Nanobody design against phosphocarrier protein HPr

A valine on one of the β-strands of HPr offers a small hydrophobic foothold, in a site that also holds glutamates, arginines and threonines. The binder is a nanobody (VHH) of 119 residues. All structures and outcomes here are computed, and no experiment backs any statement about binding.

Target sequence: MGVGSVERAITVAATAGLHARPAAEFVRLASAHPGAVEVRAEGRPPVDGASILGLMTLDVDRGETIVVAVDGPEAEALLDRLEAILDPG

Starting nanobody: QVQLVESGGGLVQAGGSLRLSCAASGSIDRILLMGWYRQAPGKQRELVATINSGGRIYYADSVKGRFTISRDNAKNTVYLQMNSLKPEDTAVYYCRHIIWVGGRLNYYWGQGTQVTVSS

Computed backbone of the complex, before any changes:
Amino acid sequence: MGVGSVERAITVAATAGLHARPAAEFVRLASAHPGAVEVRAEGRPPVDGASILGLMTLDVDRGETIVVAVDGPEAEALLDRLEAILDPG
Amino acid sequence: QVQLVESGGGLVQAGGSLRLSCAASGSIDRILLMGWYRQAPGKQRELVATINSGGRIYYADSVKGRFTISRDNAKNTVYLQMNSLKPEDTAVYYCRHIIWVGGRLNYYWGQGTQVTVSS
């Protein structure tokens, strides 16, 4: 049973958007997670958050909003860390 | 279905204030994000501010320090307090939300409310 599936909308504030260093850090955290991490942007198919090629396909810039879905243990904690990468304020 | 209705727009002199409201109604499972966009004549629609389900807030650089987004979750209503208004803030303001409805992720827009700032 997939317990702990959680979704969060994140407006990207990082200057580089979901590219370069923020994207690499996002993938690193998502790849270490024992469950699934999925990223969605309006009008695009969902992508694997652990895939750098997937994230590049979304082409998300600063000021755009994505929805991140996390399945598995510690989903809220992972989402907090992923959000901090994208909105480092 | 889900409906977003904006209110609170109007005509105000530069330096003044307005407070916009956007009430969401209908069959709503969960609101993931509430937001405000604006569109001036002849320009592209631009993001103004968002607040997500966890309370995390984003502001466009052009409005930081002057506008404040807030919400009342019991009423499914988001607000935009606009202070120190400038003629450049003249636009139609739209609310735009990301909402789970029927187990699906949906994006909704309101009809817009006009804000006019005279010099």

Numbering is sequential along each chain rather than by an antibody scheme. Mutations are always in the nanobody, and each trial is built on and compared with the current lead, initially the starting design.

1. Introduce D29S+Y107W and what you get is a large predicted improvement in binding. In CDR3, Y107 rests against target E42 alone, whereas the larger tryptophan spreads over target R40, A41, E42, I66 and V67 and hydrogen-bonds to T65. Position 29 in CDR1 makes no lasting contact either way. The indole is the likelier contributor, though the pair is not separated, and both mutations enter the current lead.

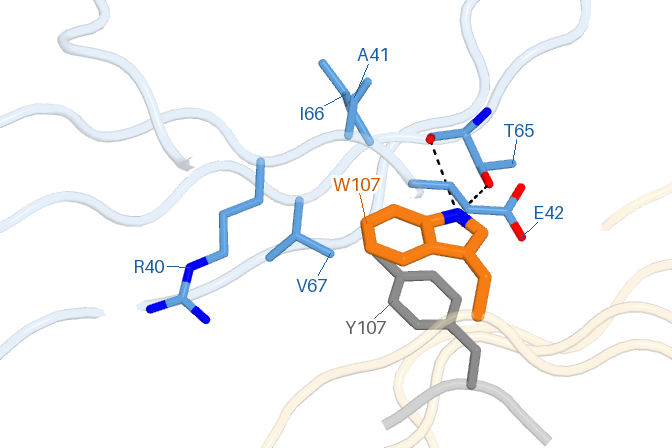
Y107W beside target R40, A41, E42, T65, I66 and V67, with the old side chain gray, the new one orange and target residues blue. The close-ups each come from a single predicted structure, whose polar contacts are dashed; the discussion ignores those that don't recur across predictions.

2. The predicted effect of N52Y+Y58F on binding is strongly negative. In the current lead's CDR2, N52 hydrogen-bonds to the backbone of target A9, and Y58 lies against target T11 and A13. The variant cannot be placed reliably. A bulky ring may not fit where the small amide sits, but the missing hydroxyl at 58 could also matter.

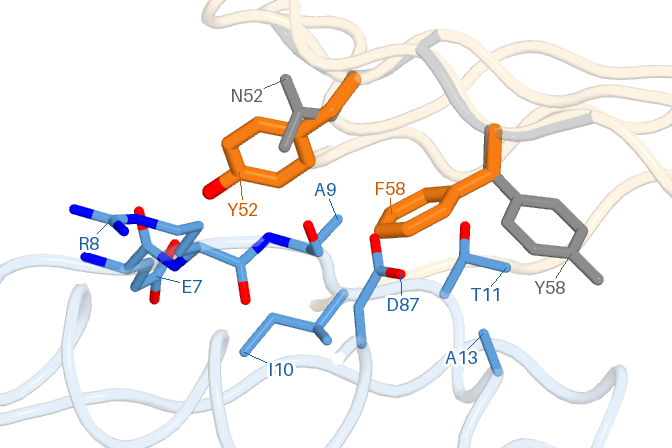
N52Y+Y58F overlaid on the earlier pose, near target A9, T11 and A13.

3. Bottom line on R56K+I98Y: much poorer predicted binding. R56 in CDR2 forms salt bridges with target E83 and D87 and hydrogen-bonds to the D87 backbone. Lysine only rests against them, suggesting that the broad guanidinium group offers more than charge. In CDR3, Y98 still meets target V67, but nearby W107 loses several contacts, so either mutation could be costly.

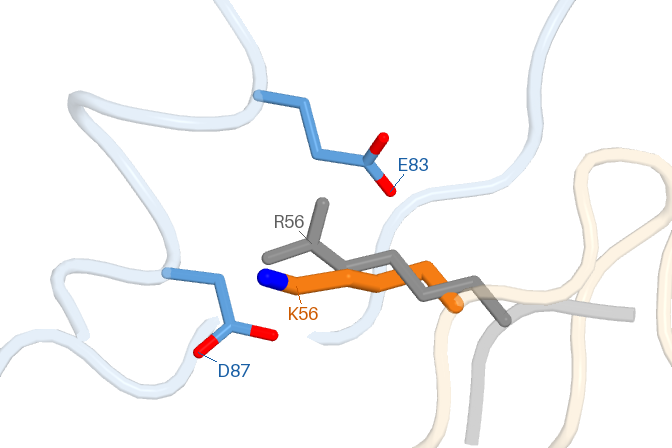
R56K with target E83 and D87.

4. Introduce R30Y and what you get is a steep decline in predicted binding. R30 in CDR1 forms a salt bridge with target E7, while the neutral tyrosine finds no stable partner. The nanobody's W100 also loses its hold on E7, so the arginine may help organize this edge of the interface.

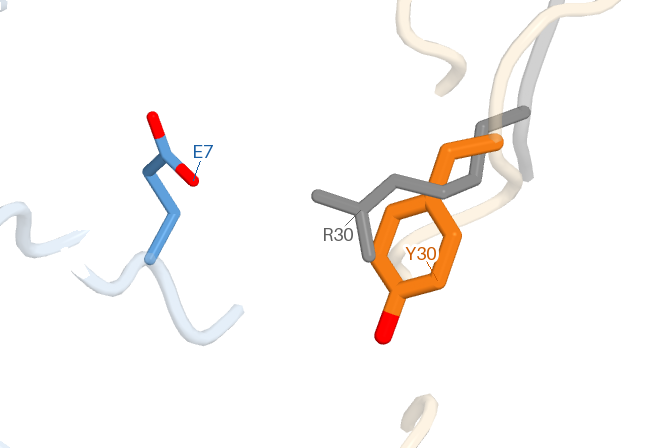
R30Y with target E7.

5. The effect of L32F+T50G on modelled binding is sharply negative. L32 in CDR1 sits against target V67, and T50 in CDR2 hydrogen-bonds to target T11. No dependable binding position emerges for the variant. Phenylalanine may crowd the valine, and glycine has no hydroxyl to offer the threonine.

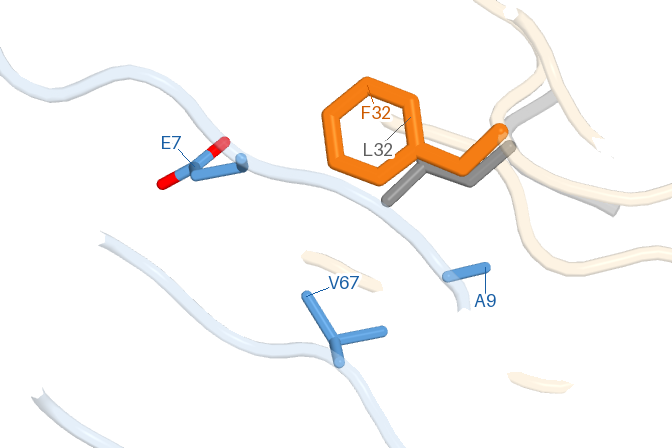
L32F near target E7, A9 and V67.

6. Bottom line on Y58N+W107T: far poorer predicted binding. The pair removes the CDR2 ring lying on target T11 and A13 and the CDR3 ring covering the patch around target E42 and T65. The complex becomes uncertain, plausibly because small polar side chains cannot cover the same surface.

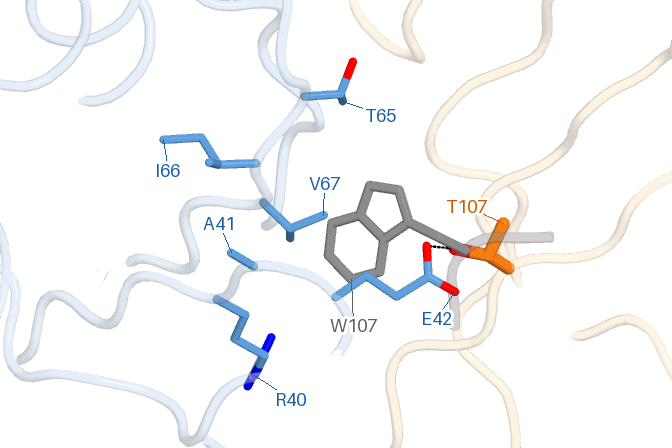
W107T near target R40, A41, E42, T65, I66 and V67.

7. Introduce W107F and what you get is a large drop in predicted binding. Even this conservative CDR3 mutation leaves no trustworthy model of the complex. Phenylalanine is smaller and lacks the indole NH, so the patch around target T65 appears to need tryptophan's size, its hydrogen bonding, or both.

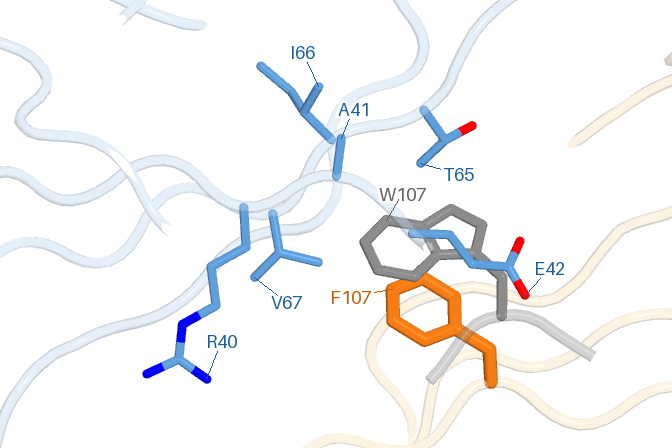
W107F near target R40, A41, E42, T65, I66 and V67.

8. The computed effect of I98L+L105I on binding is strongly negative. Both original CDR3 residues press against target V67. After the exchange, L98 only grazes target A9 and V67, and I105 only brushes target R40 and V67. Hydrophobicity is essentially unchanged, which points to side-chain branching and fit.

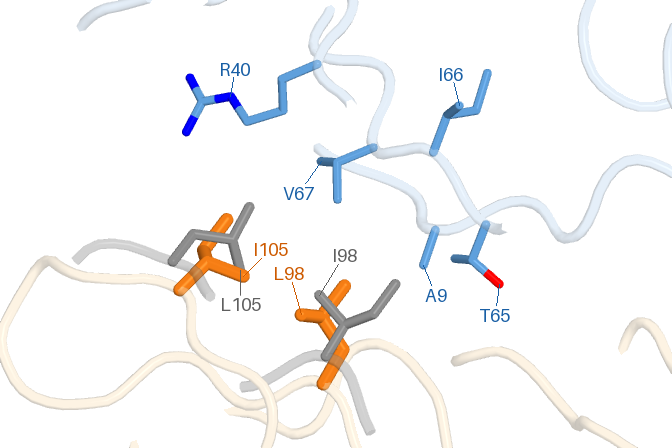
I98L+L105I near target A9, R40 and V67.

9. Bottom line on R30Y+L33I: much poorer modelled binding. In the current lead's CDR1, R30 pairs with target E7, and L33 touches target A9 and T65. The variant has no reliable placement. R30Y is already damaging alone, so little can be concluded about isoleucine at 33.

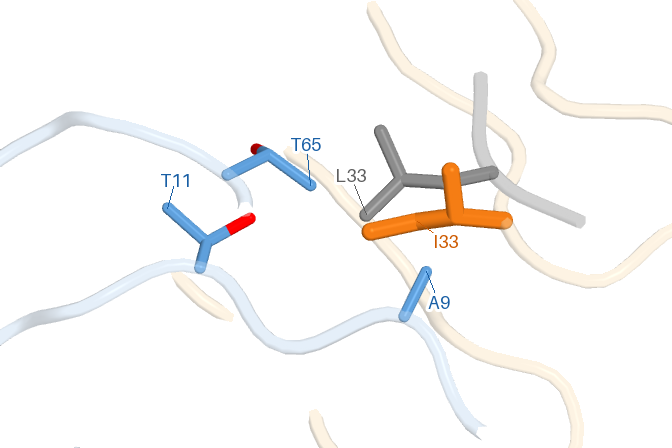
L33I near target A9, T11 and T65.

10. Introduce L105D+N106T and what you get is an improvement in predicted binding. In CDR3, aspartate keeps leucine's contact with target V67 and adds a salt bridge to target R40, while position 106 stays free of lasting contacts. The new charge pair plausibly outweighs the hydrogen bonds lost from the nanobody's W100 and W107, although N106T may contribute. Both mutations join the current lead.

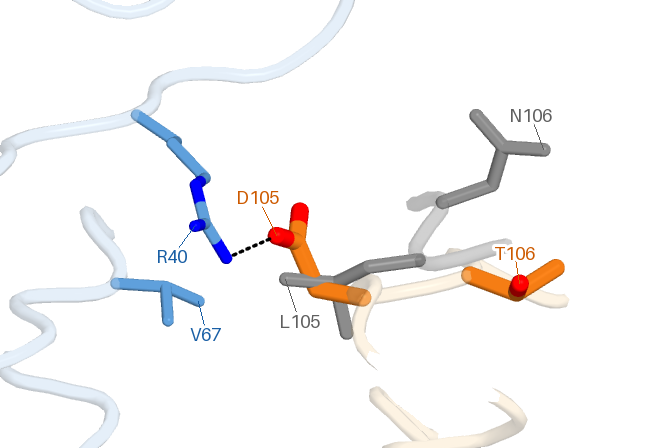
L105D+N106T with target R40 and V67.

11. The effect of W100E on predicted binding is heavily negative. W100 in CDR3 lies against the oppositely charged target residues E7 and R40, and with glutamate there the complex is no longer modelled convincingly. The mutation removes a broad ring and probably brings like charges together near target E7.

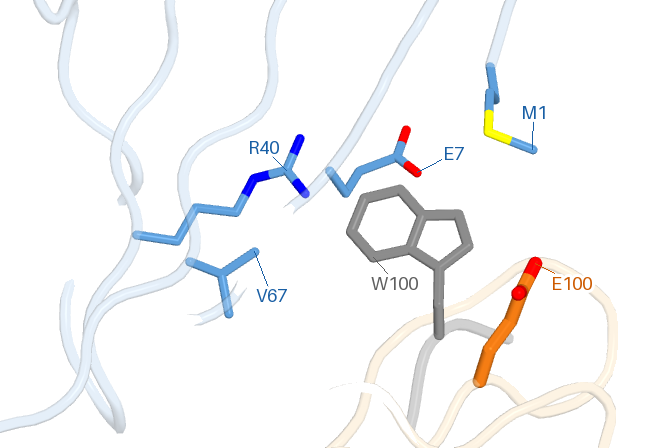
W100E overlaid on the earlier pose, near target E7, R40 and V67.

12. Bottom line on W100R: far poorer predicted binding. Arginine forms a salt bridge with target E7, but it also sits near the positive target R40, and the nanobody's R30 loses its own bridge to E7. With both charges faring badly, this spot seems to suit a large neutral side chain.

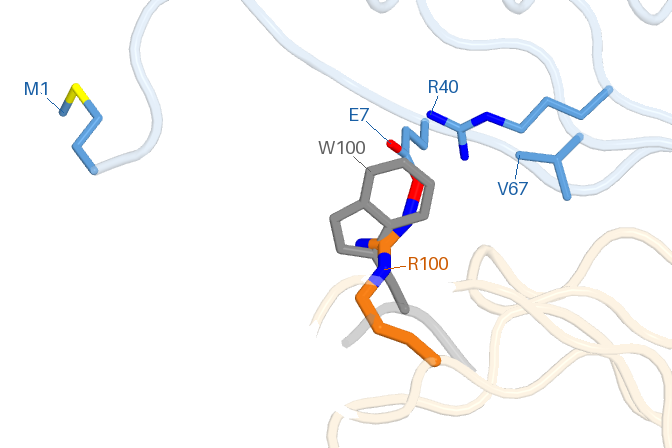
W100R near target E7, R40 and V67.

13. Introduce T50I+D105R and what you get is a major decline in expected binding. Isoleucine cannot make the CDR2 threonine's hydrogen bond to target T11, and arginine puts a positive charge where the CDR3 aspartate pairs with target R40. Either could explain why the variant finds no convincing position.

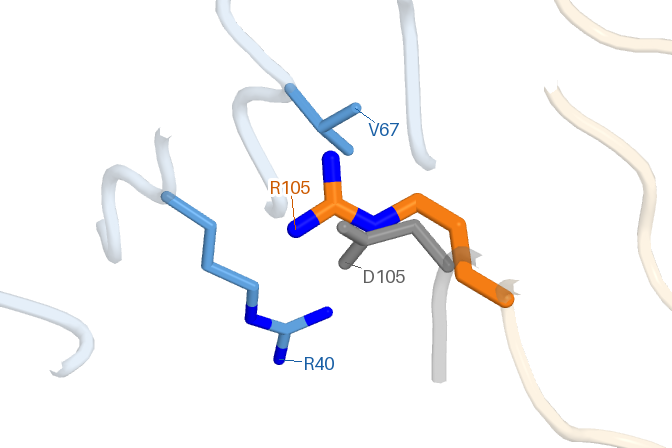
D105R overlaid on the earlier pose, near target R40 and V67.

14. The predicted effect of L32A on binding is strongly negative. Trimming this CDR1 leucine is enough to leave the binding arrangement unresolved. Alanine is probably too short to reach target V67, so the leucine looks like an important hydrophobic anchor.

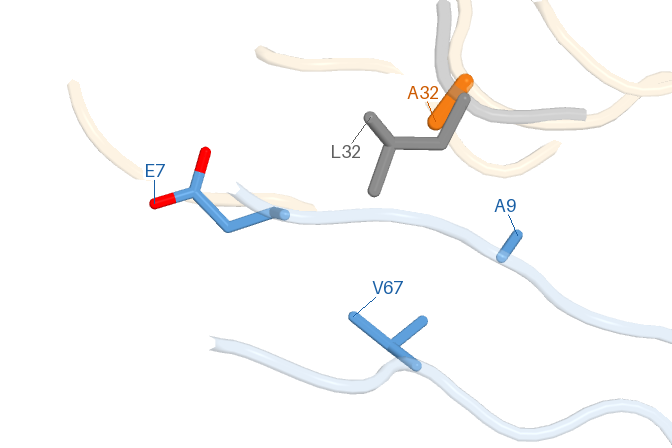
L32A overlaid on the earlier pose, near target E7, A9 and V67.

15. Bottom line on V101S: improved predicted binding. Neither valine nor serine at this CDR3 position holds a contact with HPr, so direct contacts do not explain the gain. Neighboring W100 regains its hydrogen bond to target E7 and reaches target A69, while D105 shifts its packing from target V67 to R40. The loop may be settling differently, and V101S enters the current lead.

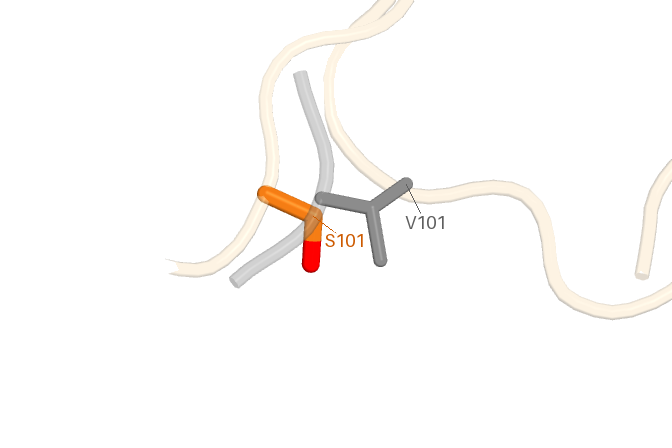
V101S, with no target residue close enough to be drawn.

16. Introduce T50Q+Y58S and what you get is a large decline in modelled binding. In CDR2, glutamine preserves the hydrogen bond to target T11, but serine gives up tyrosine's contacts with target T11, A13 and G63 and merely skims D87. Framework residues L47 and D61 also lose target G63 and R62, respectively. Removing the ring is a plausible cause, though it is not tested alone.

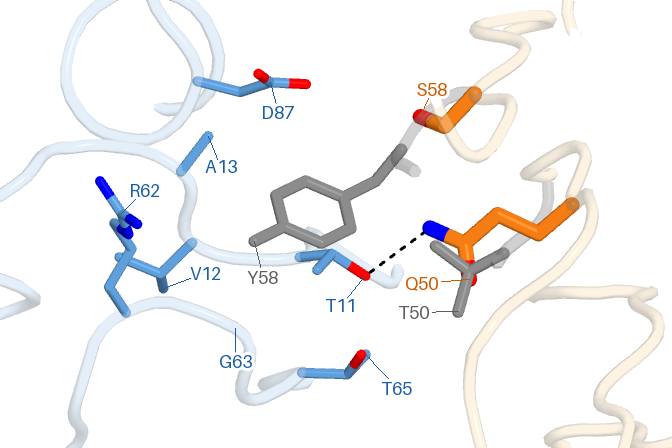
T50Q+Y58S near target T11, A13, G63 and D87.

17. The effect of D105L+W107F on predicted binding is sharply negative. In CDR3, leucine touches target R40 and V67 but cannot form the salt bridge. Phenylalanine keeps only target E42, losing A41 and T65, and W100 sheds contacts too. This agrees with the earlier result for W107F, leaving the cost of D105L uncertain.

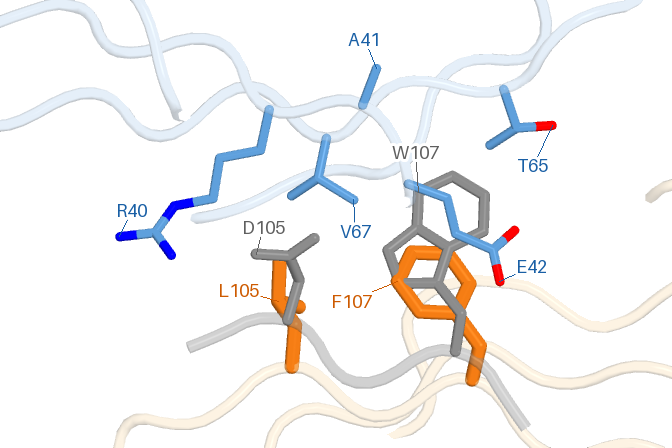
D105L+W107F near target R40, A41, E42, T65 and V67.

18. Bottom line on T50D+W100F: much poorer computed binding. T50 in CDR2 hydrogen-bonds to target T11, while W100 in CDR3 hydrogen-bonds to target E7 and lies across target R40, V67 and A69. The variant yields no credible complex. Phenylalanine lacks the indole's reach and hydrogen-bond donor, and aspartate may put an unpaired charge in the interface.

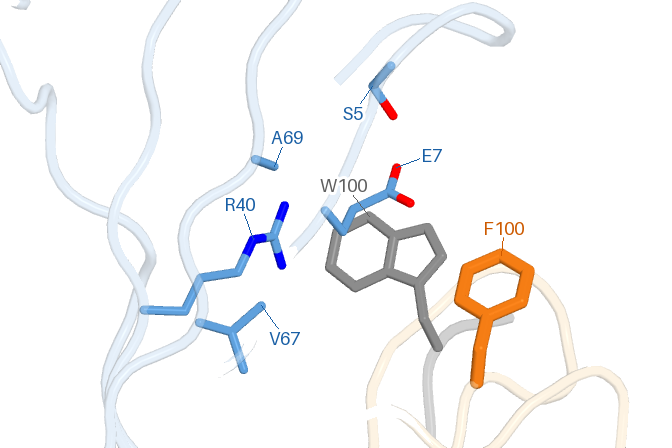
W100F overlaid on the earlier pose, near target E7, R40, V67 and A69.

The best design overall comes from trial 15 and carries D29S+V101S+L105D+N106T+Y107W. Its interface is modelled with confidence, and its predicted binding is far better than that of the starting design.

Final nanobody: QVQLVESGGGLVQAGGSLRLSCAASGSISRILLMGWYRQAPGKQRELVATINSGGRIYYADSVKGRFTISRDNAKNTVYLQMNSLKPEDTAVYYCRHIIWSGGRDTWYWGQGTQVTVSS

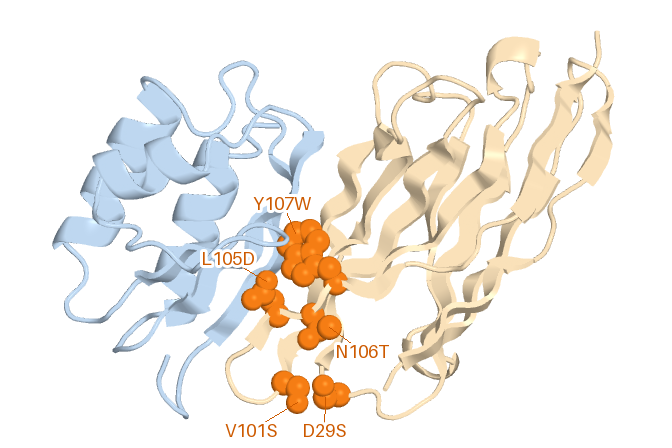
The whole final complex, with the target pale blue, the binder pale orange and side chains that differ from the start as orange spheres.

Against this face of HPr, the predictions favor large rings and well-fitted aliphatic side chains, bordered by matched charges. Single mutations give the clearest support for four nanobody positions: tryptophan at 107 over target A41, E42 and T65; tryptophan at 100 across target E7 and R40; leucine at 32 against target V67; and arginine at 30 paired with target E7. A small polar serine is also preferred to valine at 101.

Paired mutations suggest, less firmly, aspartate at 105 facing target R40, arginine at 56 facing target E83 and D87, tyrosine at 58 over target T11 and A13, and isoleucine at 98. They also favor keeping the small polar T50 and N52 for hydrogen bonds to target T11 and the A9 backbone. The models argue against shrinking the rings or L32, placing either charge at 100, giving up the salt bridge at 30, and assuming that a chemically similar side chain will fit equally well.